Reading a nanobody interface through its mutants

Our starting design is a nanobody modelled against a halobacterial output domain-containing protein from Halobaculum, possibly one domain of it.

Target: MSDGETGDDERGDELSGWSLPPSALVVDRVAAAEGTEPVDLRARLYDVVDPEALDRIVERGAPELTVEFRFNGYRVTVDGDGTVLASDAARE

Starting nanobody: QVQLQESGGGLVQAGGSLRLSCAASGSTSGILFTGWYRQAPGKLRELVAAISTNGVLIYADSVKGRFTISRDNAKNTVYLQMNSLKAEDTAVYYCNADARESGDYYDYWGQGTQVTVSS

Numbering runs sequentially along each chain, without an antibody scheme. All structures and binding effects here are computed, and only experiments could confirm them.

The binder's CDR2 lies along a target strand, with L57, Y59 and framework D61 making backbone hydrogen bonds to target E68, T66 and E64. Binder F33, V56 and I58 cover a hydrophobic patch that includes target V49, I57, V67 and F69. CDR3 faces a helix and the loop before it, where binder D98 and D107 pair with target arginines, and binder R100 and Y105 reach target D50.

Each mutant carries replacements in the binder and is compared with the template, our best design so far.

Problem: Do L32P and I58V make the binder stick better to the target?

Solution: Yes, predicted binding improves, and this mutant becomes the template. In CDR1, P32 keeps leucine's contacts with target D50 and A53, while in CDR2, V58 still meets target I57, L65 and V67. Some contacts elsewhere disappear, including binder D107's salt bridge to target R56, so the contacts do not explain the gain.

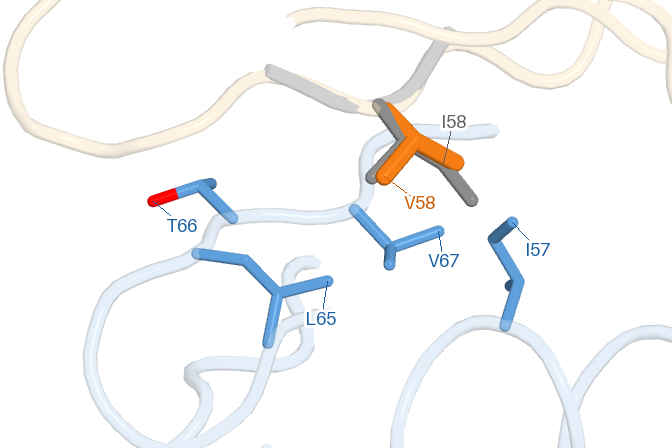
I58V beside target I57, L65 and V67, with the old side chain gray, the new one orange and target residues blue. Here and below, any dashes link polar atoms that lie close in one sampled model; the text follows the consensus of the predictions, so the two can differ.

Problem: Is the V56K, Y59N, R100H mutant a weaker or stronger partner?

Solution: Far weaker, the prediction says, with no reliable pose. Lysine may be unwelcome where valine met hydrophobic target V49 and F69, and mostly neutral histidine is a poor stand-in for arginine's salt bridges to target D50 and E52. We cannot separate these effects from that of Y59N.

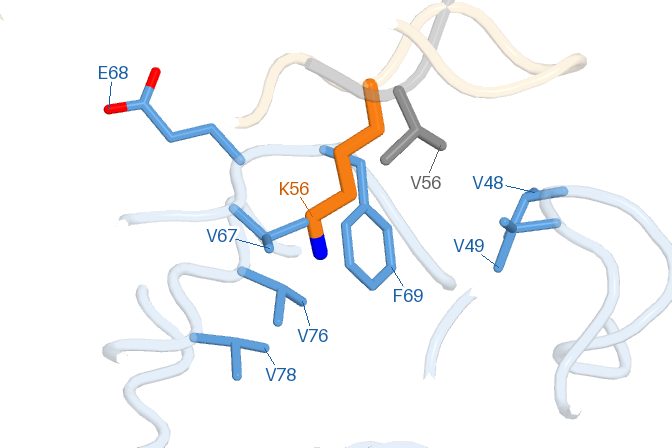
V56K overlaid on the template's pose, near target V49, V67 and F69.

Problem: How would V58F, D98E and Y105K change the interaction?

Solution: They are predicted to weaken it greatly, leaving the binder's placement uncertain. Phenylalanine may crowd valine's site against target I57 and V67. Glutamate lengthens the acid that paired with target R56 and R60, and lysine removes the ring that lay against target E52 and R56.

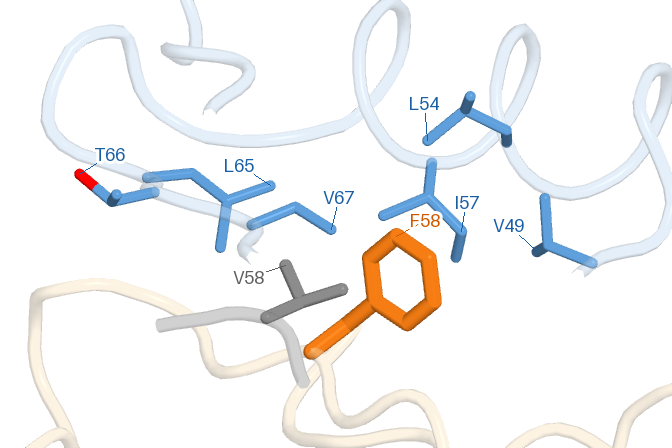
V58F among target I57, L65 and V67.

Problem: Do V58P, Y59N and R100K improve binding?

Solution: No, computed binding is much worse, and no dependable pose emerges. Proline could distort the backbone right beside binder Y59's hydrogen bond to target T66. Lysine at least keeps the charge facing target D50, but no replacement is tested alone.

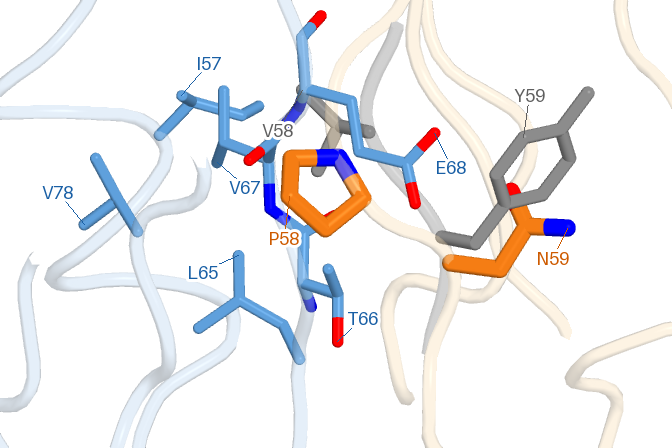
V58P and Y59N overlaid on the template's pose, near target I57, T66 and V67.

Problem: Is the N54G mutant a weaker or stronger partner?

Solution: Stronger, by prediction, and we carry it forward. In the template this CDR2 asparagine only grazes target D47 and V48, and glycine just brushes V48. No new contact explains the gain, though glycine may let the loop turn more comfortably.

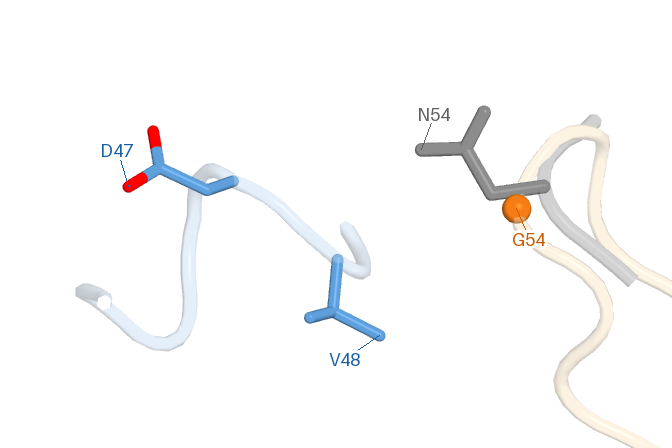
N54G next to target D47 and V48.

Problem: How would L57G change the interaction?

Solution: It is expected to weaken it. Leucine's backbone hydrogen bond to target E68 gives way to glancing contact, and binder P32 and Y105 lose contacts with target D50. Glycine can make the same backbone bond in principle, so its flexibility probably loosens the strand pairing.

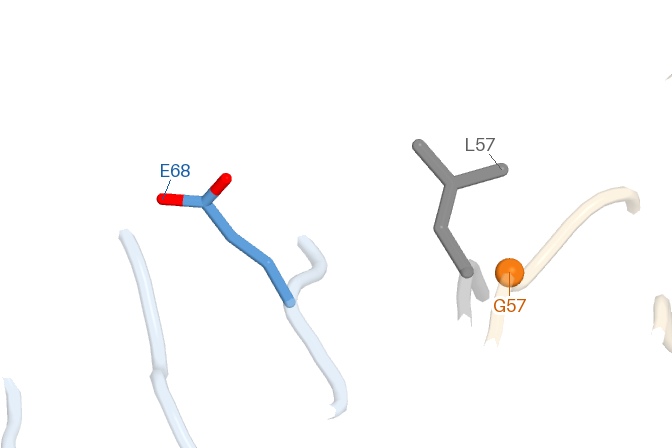
L57G opposite target E68.

Problem: Do V58L, Y59M and R100H make the binder stick better?

Solution: No, predicted binding worsens. L58 still meets target I57 and V67, and M59 keeps the backbone bond to target T66. However, H100 offers target D50 a hydrogen bond in place of a salt bridge, and binder A50 leaves target I57. The lost charge is one plausible cause.

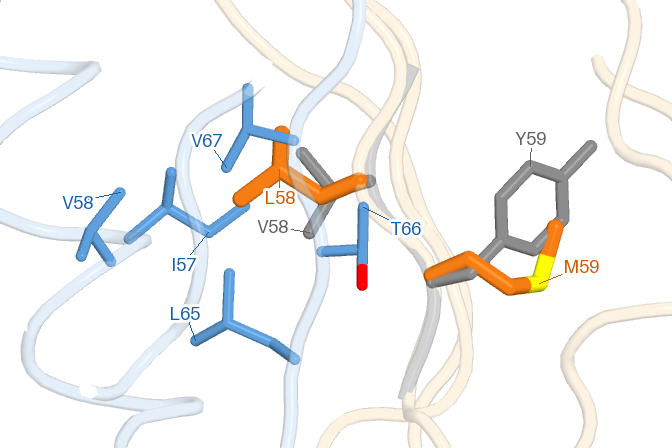
V58L and Y59M near target I57, T66 and V67.

Problem: Is the G54D, Y59F, Y105W mutant a weaker or stronger partner?

Solution: Weaker, as modelled. D54 gains contact with target V48, F59 keeps its backbone bond, and W105 hydrogen-bonds to target E52 where tyrosine bonded to D50. Binder D98 gains a salt bridge to target R60, but contacts with target I57 and L65 are lost. Giving up the D50 bond may contribute.

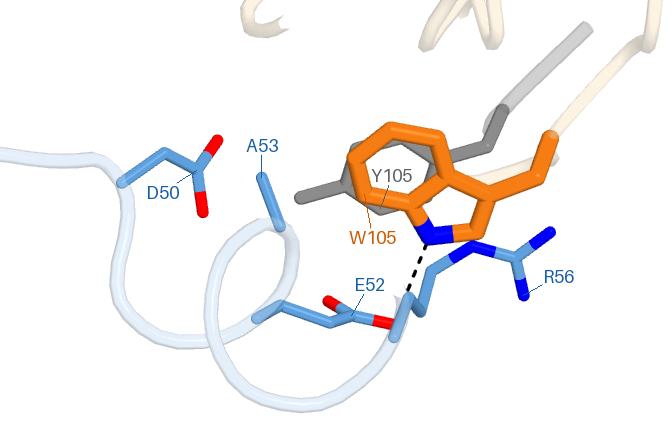
Y105W beside target D50, E52, A53 and R56.

Problem: How would S52G, V56S and Y105F change the interaction?

Solution: They would weaken it sharply, according to the prediction, which settles on no trustworthy pose. Binder S52 only skims the target, so the likelier causes are serine's poor cover for target V49 and F69, and phenylalanine's lack of a hydroxyl for target D50.

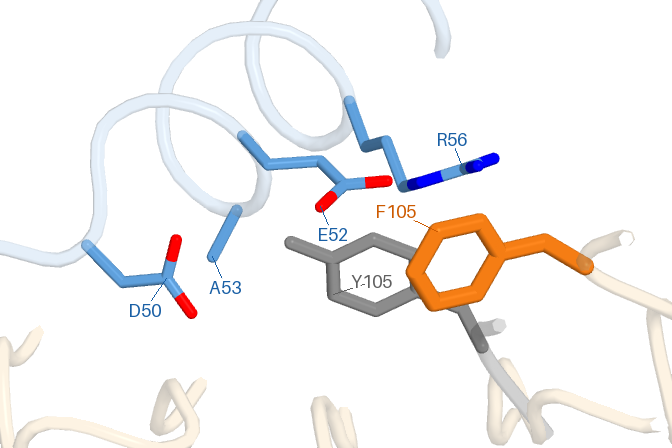
Y105F beside target D50, E52, A53 and R56.

Problem: Do F33D and S52D improve binding?

Solution: No, computed binding falls steeply, and the binder cannot be placed with confidence. F33 covers target V49, A53 and I57, and S52 lies near target V48 and V49. Putting acids against this nonpolar surface probably costs hydration without supplying a charged partner.

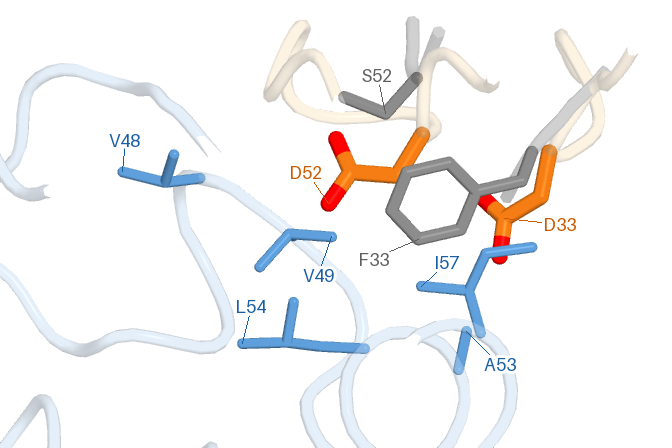
F33D and S52D overlaid on the template's pose, near target V48, V49, A53 and I57.

Problem: Is the S52N, L57F, Y105I mutant a weaker or stronger partner?

Solution: Much weaker, by prediction, with no convincing pose. Isoleucine removes both the ring lying along the target helix and the hydroxyl bonded to target D50. The larger CDR2 side chains, near target V49 and E68, could also contribute.

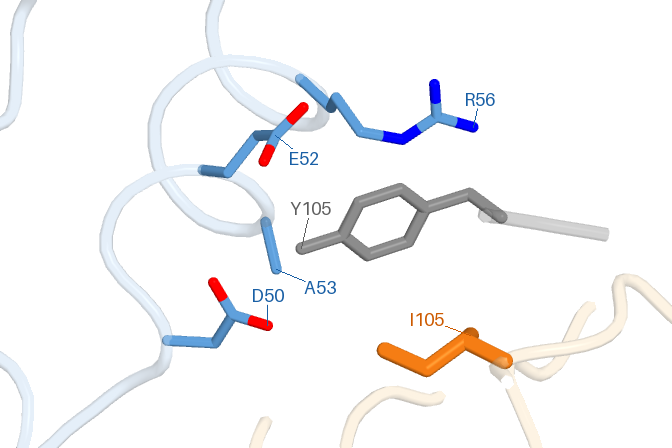
Y105I overlaid on the template's pose, near target D50, E52 and R56.

Problem: How would G54E and L57F change the interaction?

Solution: They likely would not change predicted binding, and the template stays. E54 gains contact with target V48, binder A50 loses target I57, and F57 preserves the backbone bond to target E68. Position 57 seems to tolerate a ring, which makes L57F a less likely culprit in the previous mutant.

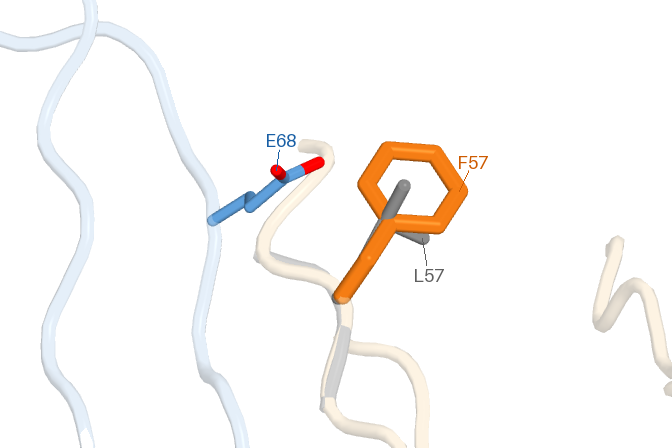
L57F opposite target E68.

Problem: Do V56L and L57T make the binder stick better?

Solution: No, modelled binding is worse. L56 adds target V67 to valine's contacts with V49 and F69, T57 keeps the backbone bond to target E68, and binder V58 reaches target L65. The contacts do not explain this loss, and extra contact evidently need not mean better fit.

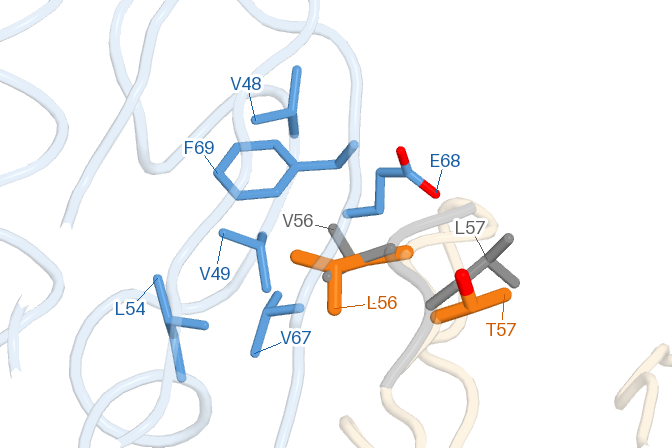
V56L and L57T near target V49, V67, E68 and F69.

Problem: Is the S52G, D98L, R100K mutant a weaker or stronger partner?

Solution: Stronger, as computed, and it becomes the template. L98 trades aspartate's salt bridge to target R56 for contact with target A53, R56 and I57, while K100 keeps the bridge to target D50. G52 makes no lasting contact, but its neighbors T53 and G54 now hydrogen-bond to target V48's backbone. Binder Y37 regains contact with target R60, though binder L47 and A50 leave target I57. Better nonpolar cover and a resettled CDR2 may both help. S52G and R100K each appeared in a much poorer mutant earlier, so a group's result cannot be assigned to each member.

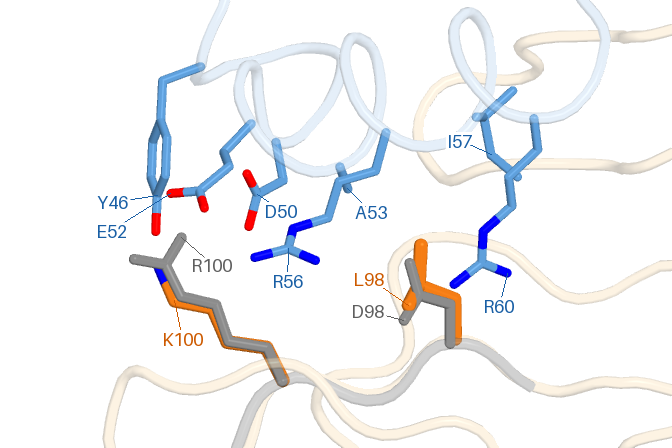
D98L and R100K near target D50, A53, R56 and I57.

Problem: How would D107S change the interaction?

Solution: It is predicted to weaken it severely. Short, neutral serine loses aspartate's salt bridge to target R60, and binder Y37 also loses its hydrogen bond and packing there. This lone replacement suggests that the acid holds the arginine in place for the tyrosine.

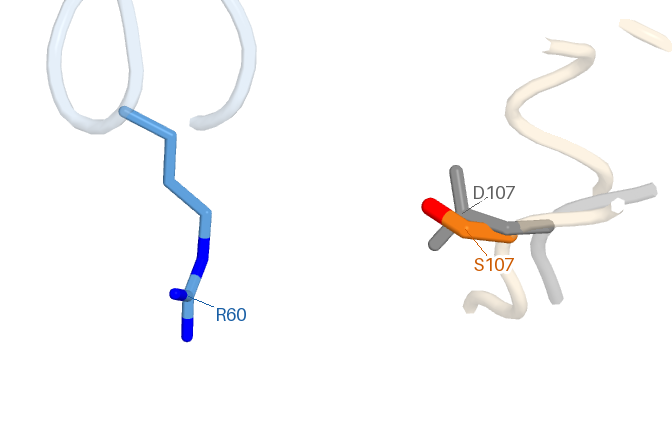
D107S near target R60.

Problem: Do V56P, L98I and Y105L improve binding?

Solution: No, predicted binding declines. P56 keeps valine's contacts, but I98 misses target A53 and L105 loses target D50. The CDR2 hydrogen bonds to target V48 also vanish. New contacts from binder L47 and V58 apparently do not compensate.

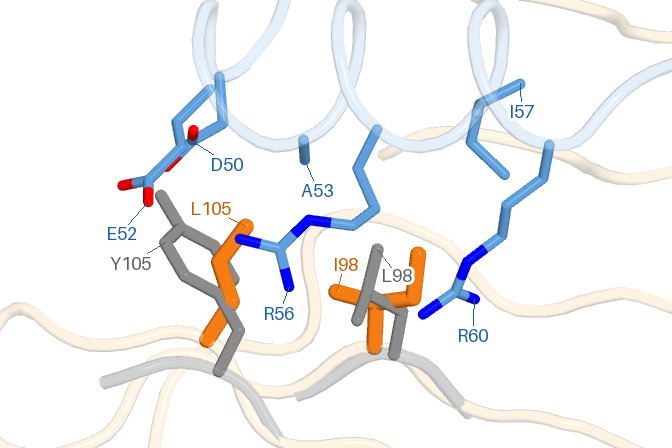
Y105L and L98I near target D50, A53, R56 and I57.

Problem: Is the V56I, V58T, Y59G mutant a weaker or stronger partner?

Solution: Far weaker, in the model, with no reliable placement. Isoleucine adds bulk against target V49 and F69, threonine brings a hydroxyl to nonpolar target I57 and V67, and glycine may loosen the backbone pairing with target T66. Any of these could contribute.

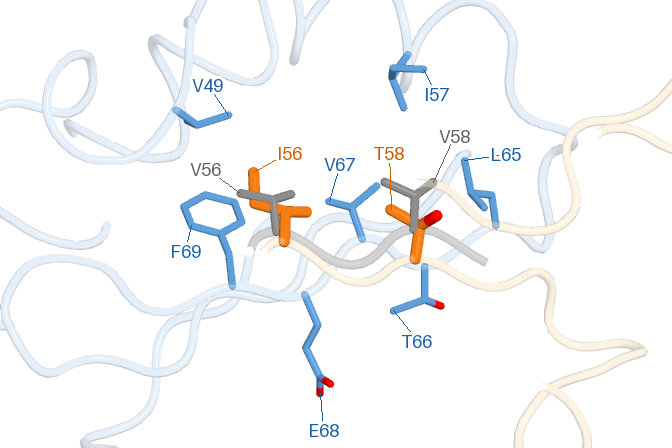
V56I and V58T near target V49, I57, V67 and F69.

Problem: How would F33L, L98V and Y105H change the interaction?

Solution: They are expected to weaken it greatly. L33 no longer reaches target V49 and L54, and V98 retains only target A53. H105 hydrogen-bonds to target D50, E52 and R56, but binder D61 loses its hold on target L65 and T66. The smaller side chains probably leave the hydrophobic patch underfilled.

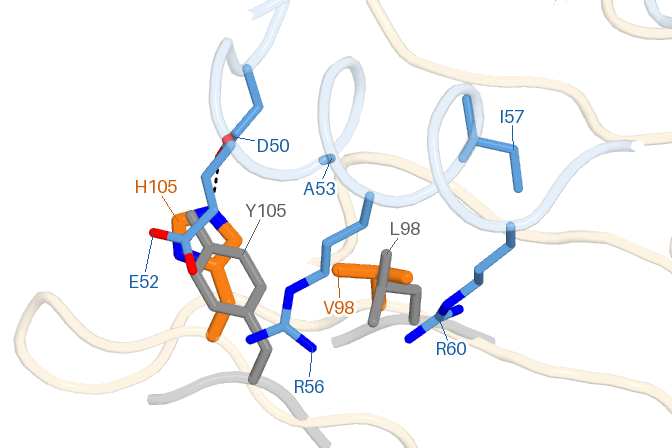
Y105H and L98V near target D50, E52, A53 and R56.

Problem: Do F33Y and D107S make the binder stick better?

Solution: No, computed binding is far worse, and the pose is uncertain. Tyrosine adds a hydroxyl where phenylalanine meets target V49, A53, L54 and I57. But D107S, which removes the bridge to target R60, is very costly alone, so we cannot judge F33Y separately.

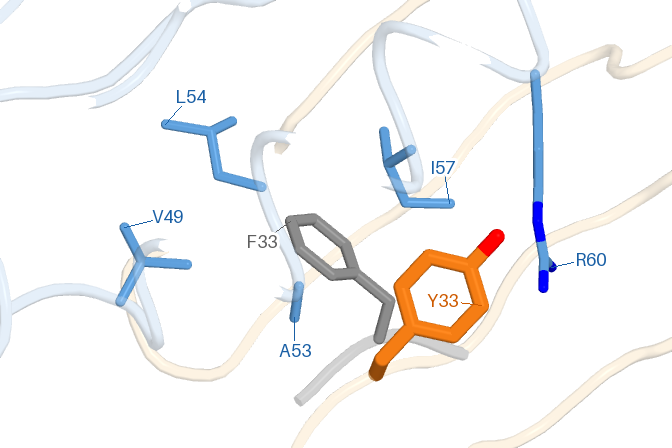
F33Y overlaid on the template's pose, near target V49, A53, L54 and I57.

The best design overall carries L32P, S52G, N54G, I58V, D98L and R100K. It is predicted to bind far better than the start, with a confidently modelled interface.

Final nanobody: QVQLQESGGGLVQAGGSLRLSCAASGSTSGIPFTGWYRQAPGKLRELVAAIGTGGVLVYADSVKGRFTISRDNAKNTVYLQMNSLKAEDTAVYYCNALAKESGDYYDYWGQGTQVTVSS

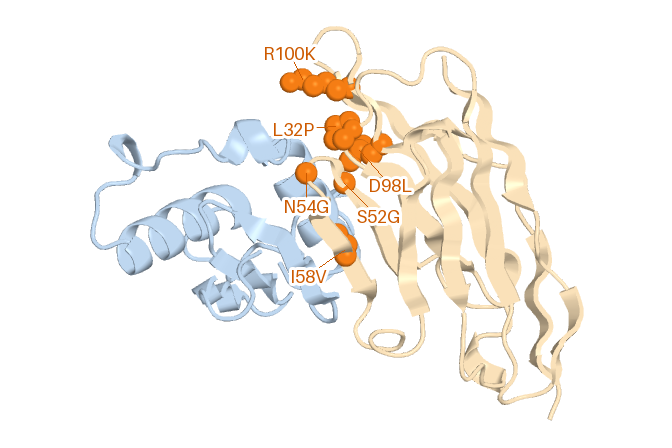
The final complex, with the target pale blue, the binder pale orange and side chains that differ from the start as orange spheres.

What does this target want? The predictions favor closely fitted nonpolar cover over target V49, A53, I57, V67 and F69, supplied by binder F33, V56, V58 and L98. They favor backbone pairing through binder positions 57, 59 and 61, and glycine at 54, accompanied by glycine at 52 in the best design. At the edges, they favor an acid at binder 107 working with Y37 on target R60, and a positive charge at 100 with tyrosine at 105 for target D50.

The clearest things to avoid, each tested alone, are removing the acid at binder 107 and putting glycine at 57. With less certainty, because the replacements come in groups, the predictions also disfavor polar or charged side chains on the hydrophobic patch, smaller ones at 33 and 98, bulkier ones at 56 and 58, and giving up the tyrosine at 105.